# Mutating a minibinder against a Bacillus DUF3990 protein

The binder covered a largely helical surface of its target, a DUF3990 domain-containing protein from the Bacillus cereus group. Aromatic and aliphatic side chains lay there among acidic and basic ones.

Target sequence: MKINLYHRASKEKAESIMKNGFRLPDESGRWGKGIYFATTDNWQISSFGDTVIKAVVDSSDILSRKYELIARDYDLDLEEPEGYTHMDEFVTRILRYKGIAIDYENNEYEDIEVCIYDTSVLLGIQILSCG

Starting binder, 75 residues: MSLRDELREIVAYSEDPEREVRAILEEFAESERDRRIVEESVREFVRALRAGDPEEAVRIVLRAAMRLFREARSR

The predicted pose of the binder on its target:
């Protein structure tokens, strides 16, 4: 099954992504080193810019879980103050997925946060809008 | 194939799921403490299978994998 992914960036950065592809960051976000997307185009945080990039990924490449259930399944402490930066290695090397999708359920925008650890799984990359 | 999918196949089709799960978890075990985690987890896995709860059996192994991963990182 194909999933639509949306990423916000400055116009300049979006143009670089279209020319050069996504590059994995050196710095980790909450779920590890990867490219962060939402599953809807109405992501509430636009501090990264107003240009929306759409990509597509196969759901079979993604570990998908509700936030509360991931603690049950993987013995995570949801109160851990530094986040889950080790998840990139665990998900890719041990669980054998290419990304993780977390449904927080506590947000008005019905978005799911997706972190992609291997950019080769991103298909159909295109700019949707410049804001 | 994801680890979850592999474990589901073991639960559904393996003639010796205890041995296969132990082998998987032992790949992540380095210390004596790790081996105790493996054996405890294997016992819990077998108990869940005998109780007719294959989803819980899979969860037990996934939790064990995370515990062993964390132990390795803490060294």
């Amino acid at each position: 099954m194909k999933i639509n992914l949306y990423h916000r960036a400055s116009k300049e950065k979006a143009e670089s992504i279209m020319k050069n592809g996504f590059r994995l960051p050196d710095e980790s976000g909450r779920w590890g080193k990867g490219i962060y997307f939402a599953t809807t185009d109405n992501w509430q945080i636009s501090s990264f810019g107003d240009t929306v990039i759409k990509a597509v990924v196969d759901s079979s490449d993604i570990l998908s879980r509700k936030y509360e259930l991931i603690a049950r399944d993987y013995d995570l402490d949801l109160e851990e103050p530094e986040g889950y930066t080790h998840m990139d290695e665990f998900v890719t090397r041990i669980l054998r997925y290419k990304g993780i999708a977390i449904d927080y359920e506590n947000n008005e925008y019905e978005d799911i946060e997706v972190c992609i650890y291997d950019t080769s799984v991103l298909l159909g990359i295109q700019i949707l809008s410049c804001g | 194939m994801s680890l979850r999918d592999e474990l589901r196949e073991i639960v559904a089709y393996s003639e010796d799921p205890e041995r296969e799960v132990r082998a998987i978890l032992e790949e992540f075990a380095e210390s004596e403490r790790d081996r105790r985690i493996v054996e405890e987890s294997v016992r819990e896995f077998v108990r869940a299978l005998r109780a007719g709860d294959p989803e819980e059996a899979v969860r037990i192994v996934l939790r064990a994998a995370m515990r062993l991963f964390r132990e390795a990182r803490s060294r």

The binder's fourth helix lay across target Y74, H86 and F90, while its N-terminus ran beside target L95, R96 and Y97. All structures and binding effects described here came from computation rather than measurement. Each mutant was made from, and compared with, the best design so far, called the baseline.

## M66→K

The M66→K mutant was a weaker predicted binder than the baseline. In the binder's fourth helix, methionine had rested against target Y74, H86, M87 and F90. Lysine left no reliable bound model, perhaps because its charge suited these largely nonpolar surroundings poorly.

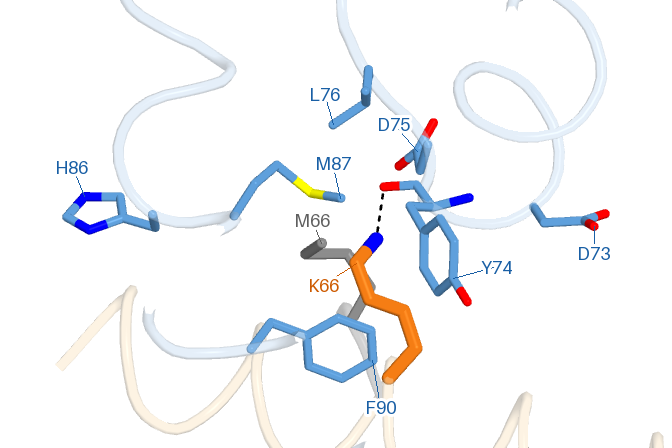
M66→K near target Y74, H86, M87 and F90, with the old side chain gray, the new one orange and target residues blue. Dashes in these pictures mark polar contacts in a single prediction; the text goes by what most predictions agree on, which may be fewer bonds.

## S2→P

For S2→P, the predicted result was parity with the baseline. Proline gave up serine's hydrogen bond to target Y97 but still leaned on that residue, suggesting that the bond contributed little. Serine stayed.

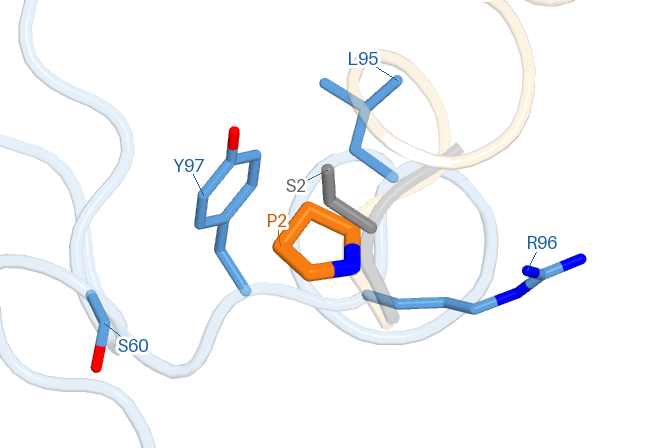
S2→P beside target L95, R96 and Y97.

## M66→G

M66→G was predicted to enhance binding greatly. Methionine's packing gave way to glancing contact with target Y74, D75, L76 and F90. Binder F69 now reached target I94, although binder R4 and R59 lost contacts with target D73 and R72, respectively. Removing the side chain may have let the helix settle more favorably, and this mutant became the baseline.

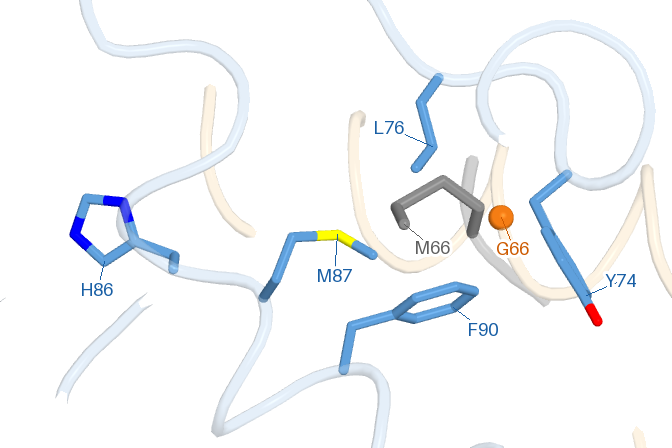
M66→G among target Y74, L76, H86, M87 and F90.

## L3→S

The prediction for L3→S was a large loss of binding. Leucine, in the binder's first helix, had lain against target L95 while their backbones shared a hydrogen bond. With serine the binder could not be placed reliably, suggesting that nonpolar packing had secured this end.

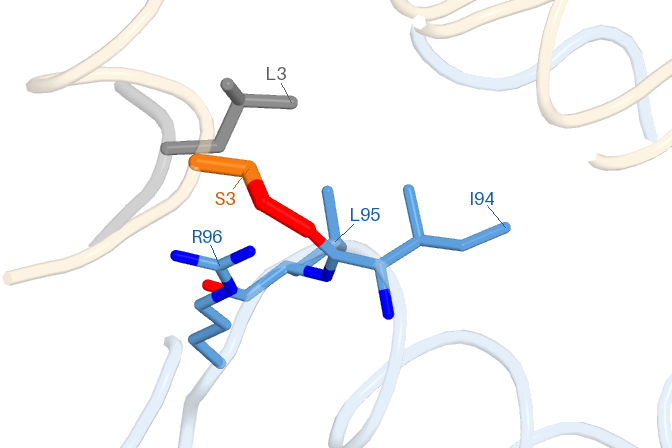
L3→S near target I94, L95 and R96.

## G66→A

Set against the baseline, G66→A was a far weaker predicted binder. Alanine pressed on target Y74 and F90, which glycine had only grazed, and binder F69 lost target I94. Even a methyl group apparently kept the helix from seating properly.

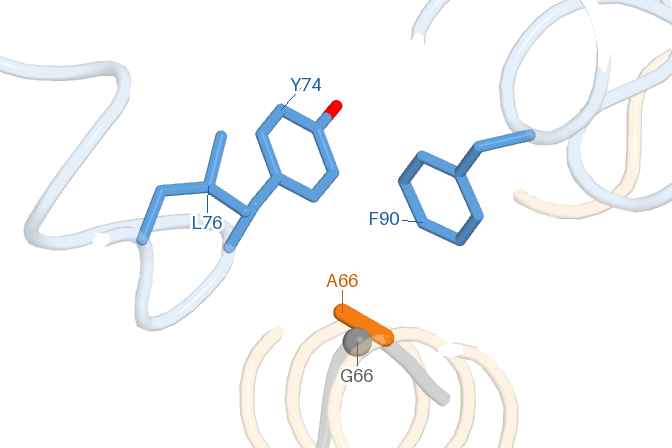
G66→A facing target Y74, L76 and F90.

## L3→D

The L3→D mutant was modelled as a much weaker binder than the baseline, and no dependable complex emerged. Like serine, aspartate is short and polar, and it probably could not replace leucine's hydrophobic contact with target L95.

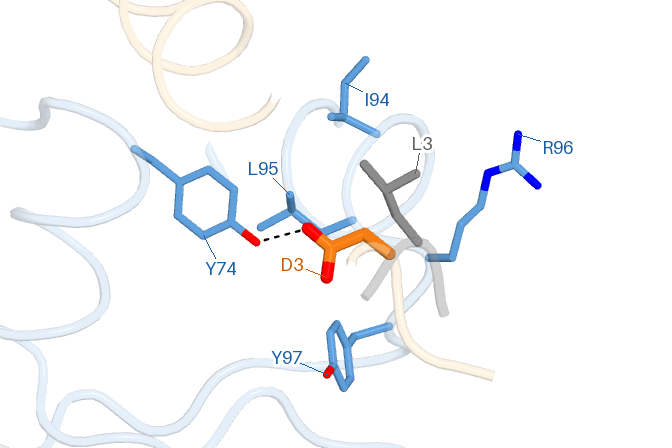
L3→D near target I94, L95, R96 and Y97.

## R70→H

For R70→H, the computed result was a loss relative to the baseline. Arginine had formed a salt bridge with target D75, hydrogen-bonded to its backbone and touched target D77. Histidine made no lasting contact, so the likely cost was releasing this acidic loop with nothing in exchange.

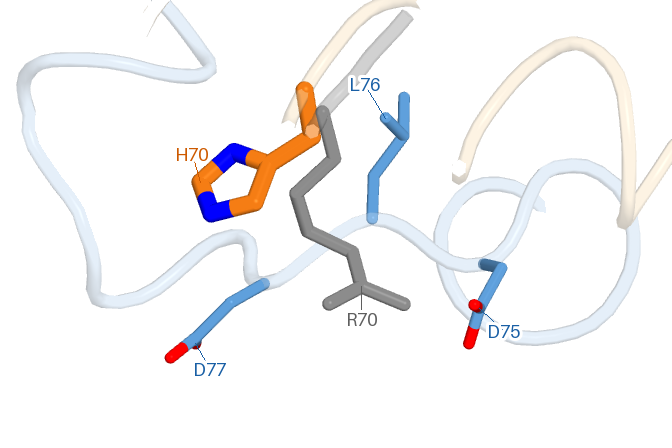
R70→H beside target D75, L76 and D77.

## F28→Y, L62→R and G66→D

Together, F28→Y, L62→R and G66→D were predicted to reduce binding sharply. Binder F28 had touched target I94, and binder L62 target Y74, but the mutant gave no trustworthy bound structure. Crowding at position 66 and new charges against aromatic rings were plausible causes that could not be separated.

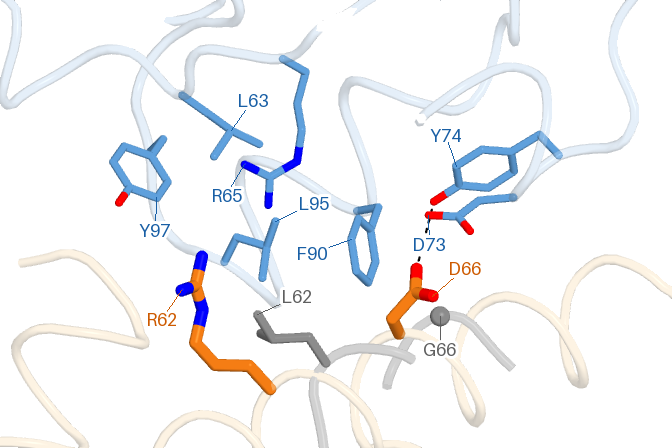
G66→D and L62→R near target R65, D73, Y74 and F90.

## G66→N, F69→M and R73→S

The prediction for G66→N, F69→M and R73→S was a large loss, with no reliable placement of the binder. Its F69 had nestled among target H86, E89, F90 and I94, and its R73 had hydrogen-bonded to target H86. Losing either side chain, or adding one at position 66, could have been responsible.

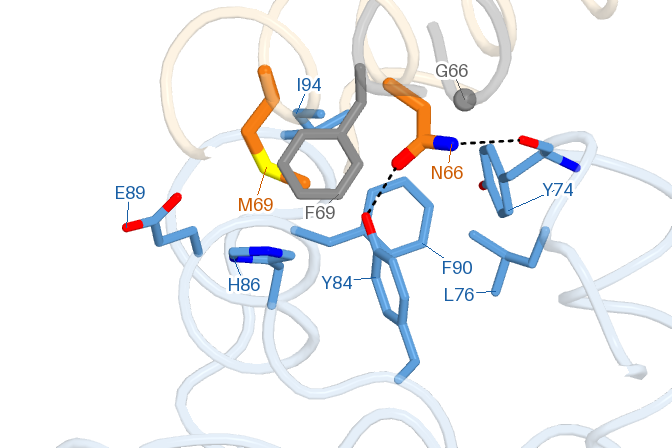
F69→M and G66→N near target Y74, H86, E89, F90 and I94.

## R4→E, R63→E and R67→Y

Compared with the baseline, the mutant carrying R4→E, R63→E and R67→Y was a far weaker predicted binder. Binder E4 paired with target R65. However, binder Y67 replaced a salt bridge to target D75 with simple packing, and binder E63, despite a backbone hydrogen bond to target D73, brought negative charge near that same D75. Poorer charge matching there may have dominated.

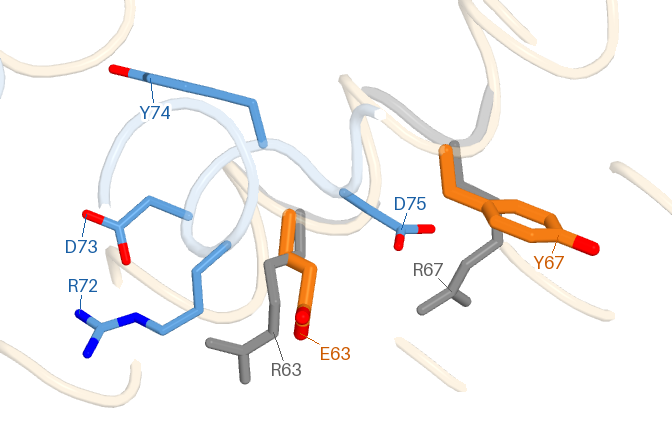
R63→E and R67→Y beside target R72, D73, Y74 and D75.

## R4→E

The R4→E mutant was a stronger predicted binder than the baseline and replaced it. Arginine had hydrogen-bonded to target Y74 but sat near the positive target R65. Glutamate turned that likely repulsion into a salt bridge. By implication, the preceding loss involved R63→E, R67→Y or both.

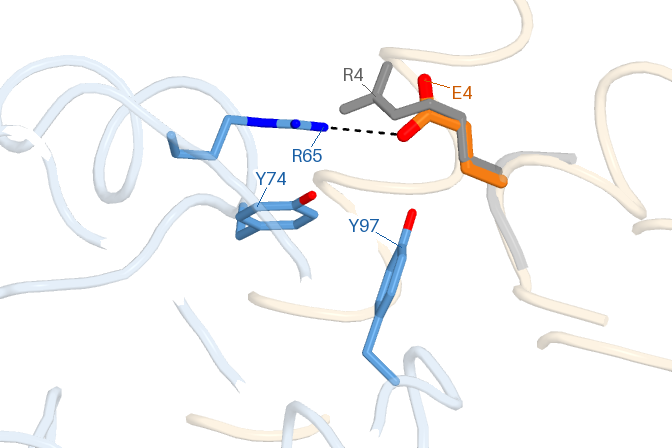
R4→E near target R65, Y74 and Y97.

## F28→W

For F28→W, predicted binding was on a par with the baseline. Either ring reached target I94 from the binder's second helix, although with tryptophan binder R63 lost target D73 and binder F69 lost target I94. The extra bulk offered no evident benefit and was not retained.

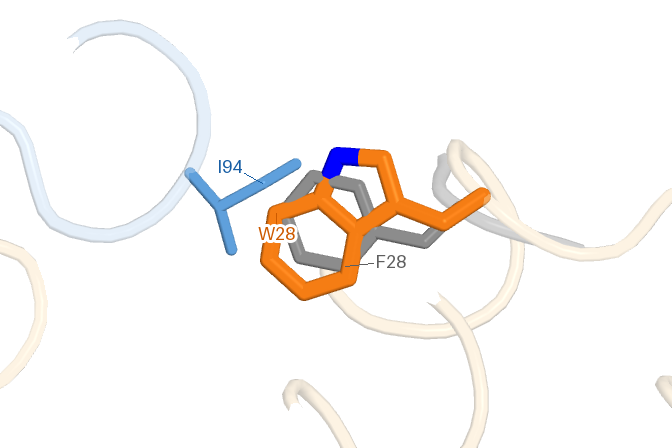
F28→W beside target I94.

## R43→E, A65→V and G66→V

Combining R43→E, A65→V and G66→V was predicted to weaken binding greatly. Binder position 43 had no stable target contact before or after, and binder position 65 only skimmed the surface. Valine at 66 pressed on target Y74 and F90 as alanine had, making it the likeliest cause, though it was not tested alone.

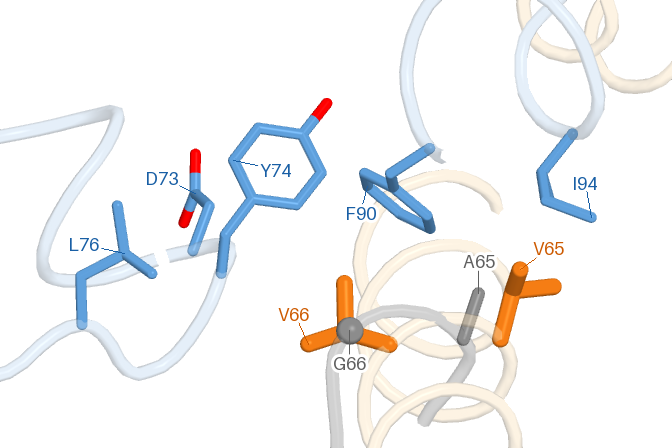
G66→V and A65→V near target Y74, L76, F90 and I94.

## S2→P, F28→I and R70→D

The prediction for S2→P, F28→I and R70→D was a gain, and all three entered the baseline. Binder P2 and I28 kept the packing against target Y97 and I94, respectively. Binder D70 gave up target D75 but hydrogen-bonded to target Y84 and the backbone of target D77, despite the latter's like charge. Binder F69 also reached target Y84, and the backbone of binder M1 bonded to target R96, while binder R73 lost its hydrogen bond to target H86. The new bonds at position 70 offered a plausible explanation, but no mutant isolated them.

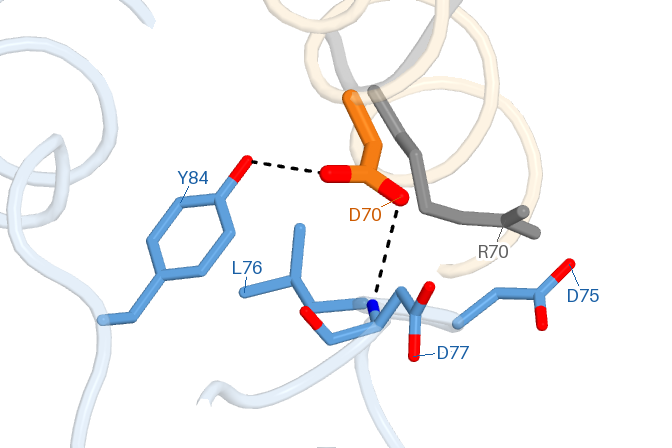
R70→D beside target D75, L76, D77 and Y84.

## E4→T

Set against the baseline, E4→T was a roughly equivalent predicted binder. Threonine lost the salt bridge to target R65 and found no steady partner. The earlier gain at this position therefore probably owed more to removing arginine than to forming an ion pair. Glutamate stayed.

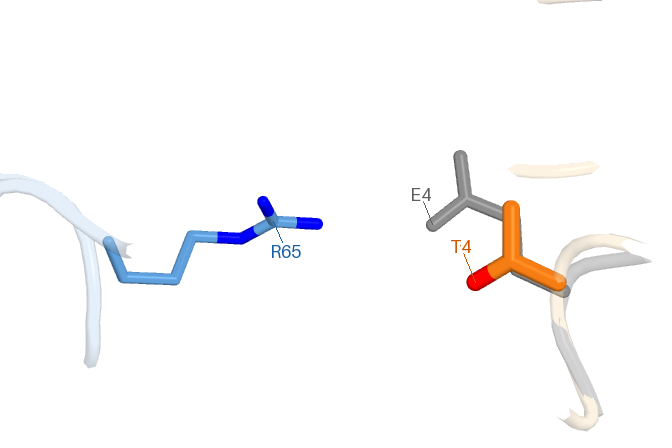
E4→T near target R65.

## E6→W, R67→Y and F69→I

The mutant with E6→W, R67→Y and F69→I was a much weaker predicted binder than the baseline. Tryptophan traded a salt bridge with target R96 for packing, tyrosine scarcely reached target D75, and isoleucine only brushed target F90 and R93. The binder shifted, and its D70 lost the bond to target D77. No single mutation could be blamed.

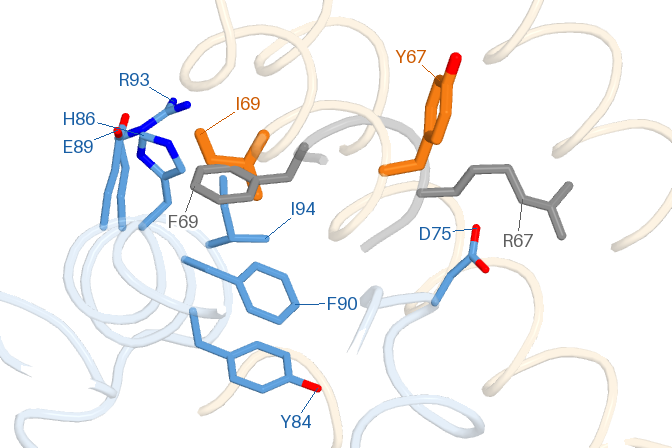
F69→I and R67→Y near target D75, Y84, H86, F90 and R93.

## F69→V

For F69→V, the computed result was a large loss relative to the baseline. Phenylalanine had spanned target Y84, H86, E89, F90 and I94, whereas valine reached only F90 and I94. The small, branched side chain apparently left much of this site unfilled.

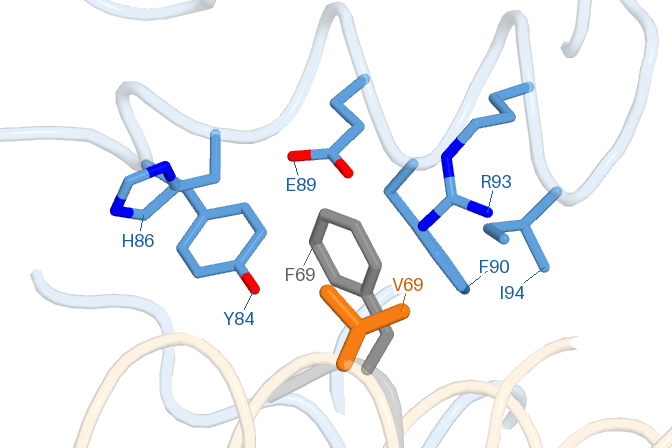
F69→V among target Y84, H86, E89, F90 and I94.

## F69→R

F69→R was predicted to reduce binding severely. Arginine hydrogen-bonded to the backbone of target G83 and T85 but kept only target F90 as a packing partner, and binder D70 lost target Y84. Polar bonds seemed a poor substitute for the ring's broad nonpolar face.

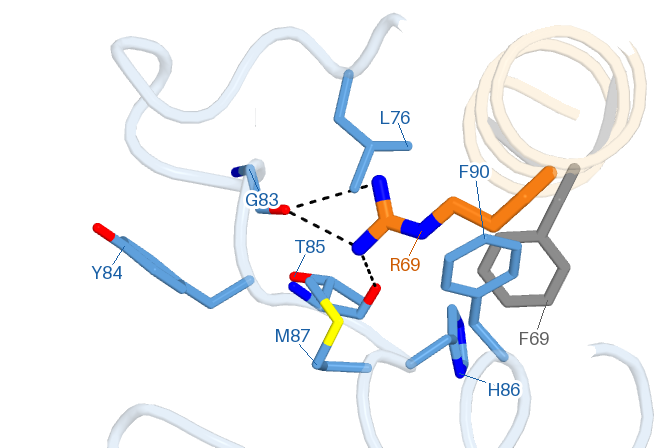
F69→R near target G83, Y84, T85, H86 and F90.

## The final design and what the target favored

The best design carried S2→P, R4→E, F28→I, M66→G and R70→D. It was predicted to bind far better than the start, with a confidently modelled interface.

Final sequence: MPLEDELREIVAYSEDPEREVRAILEEIAESERDRRIVEESVREFVRALRAGDPEEAVRIVLRAAGRLFDEARSR

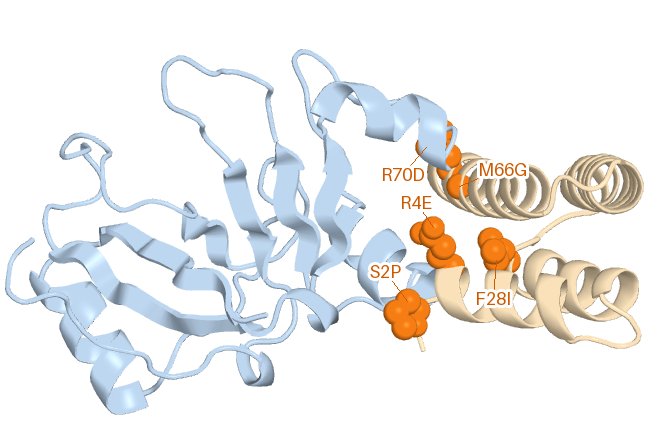
The final complex, with the target pale blue, the binder pale orange and side chains that differ from the start as orange spheres.

The predictions favored a binder whose fourth helix presented glycine at 66, facing target Y74 and F90, and phenylalanine at 69, spanning the surface from target Y84 to I94. Near the N-terminus, they favored leucine at 3 against target L95, and glutamate or threonine over arginine at 4, beside target R65. Binder position 70 fared best when bonded to the target's acidic loop, with aspartate in the best combination. Binder position 2 tolerated serine or proline, and position 28 accepted several hydrophobic side chains against target I94.

The predictions disfavored every side chain tried at binder position 66, short polar residues at 3, valine or arginine at 69, and histidine at 70. Less directly, they also argued against replacing both binder arginines at 63 and 67, near target D75.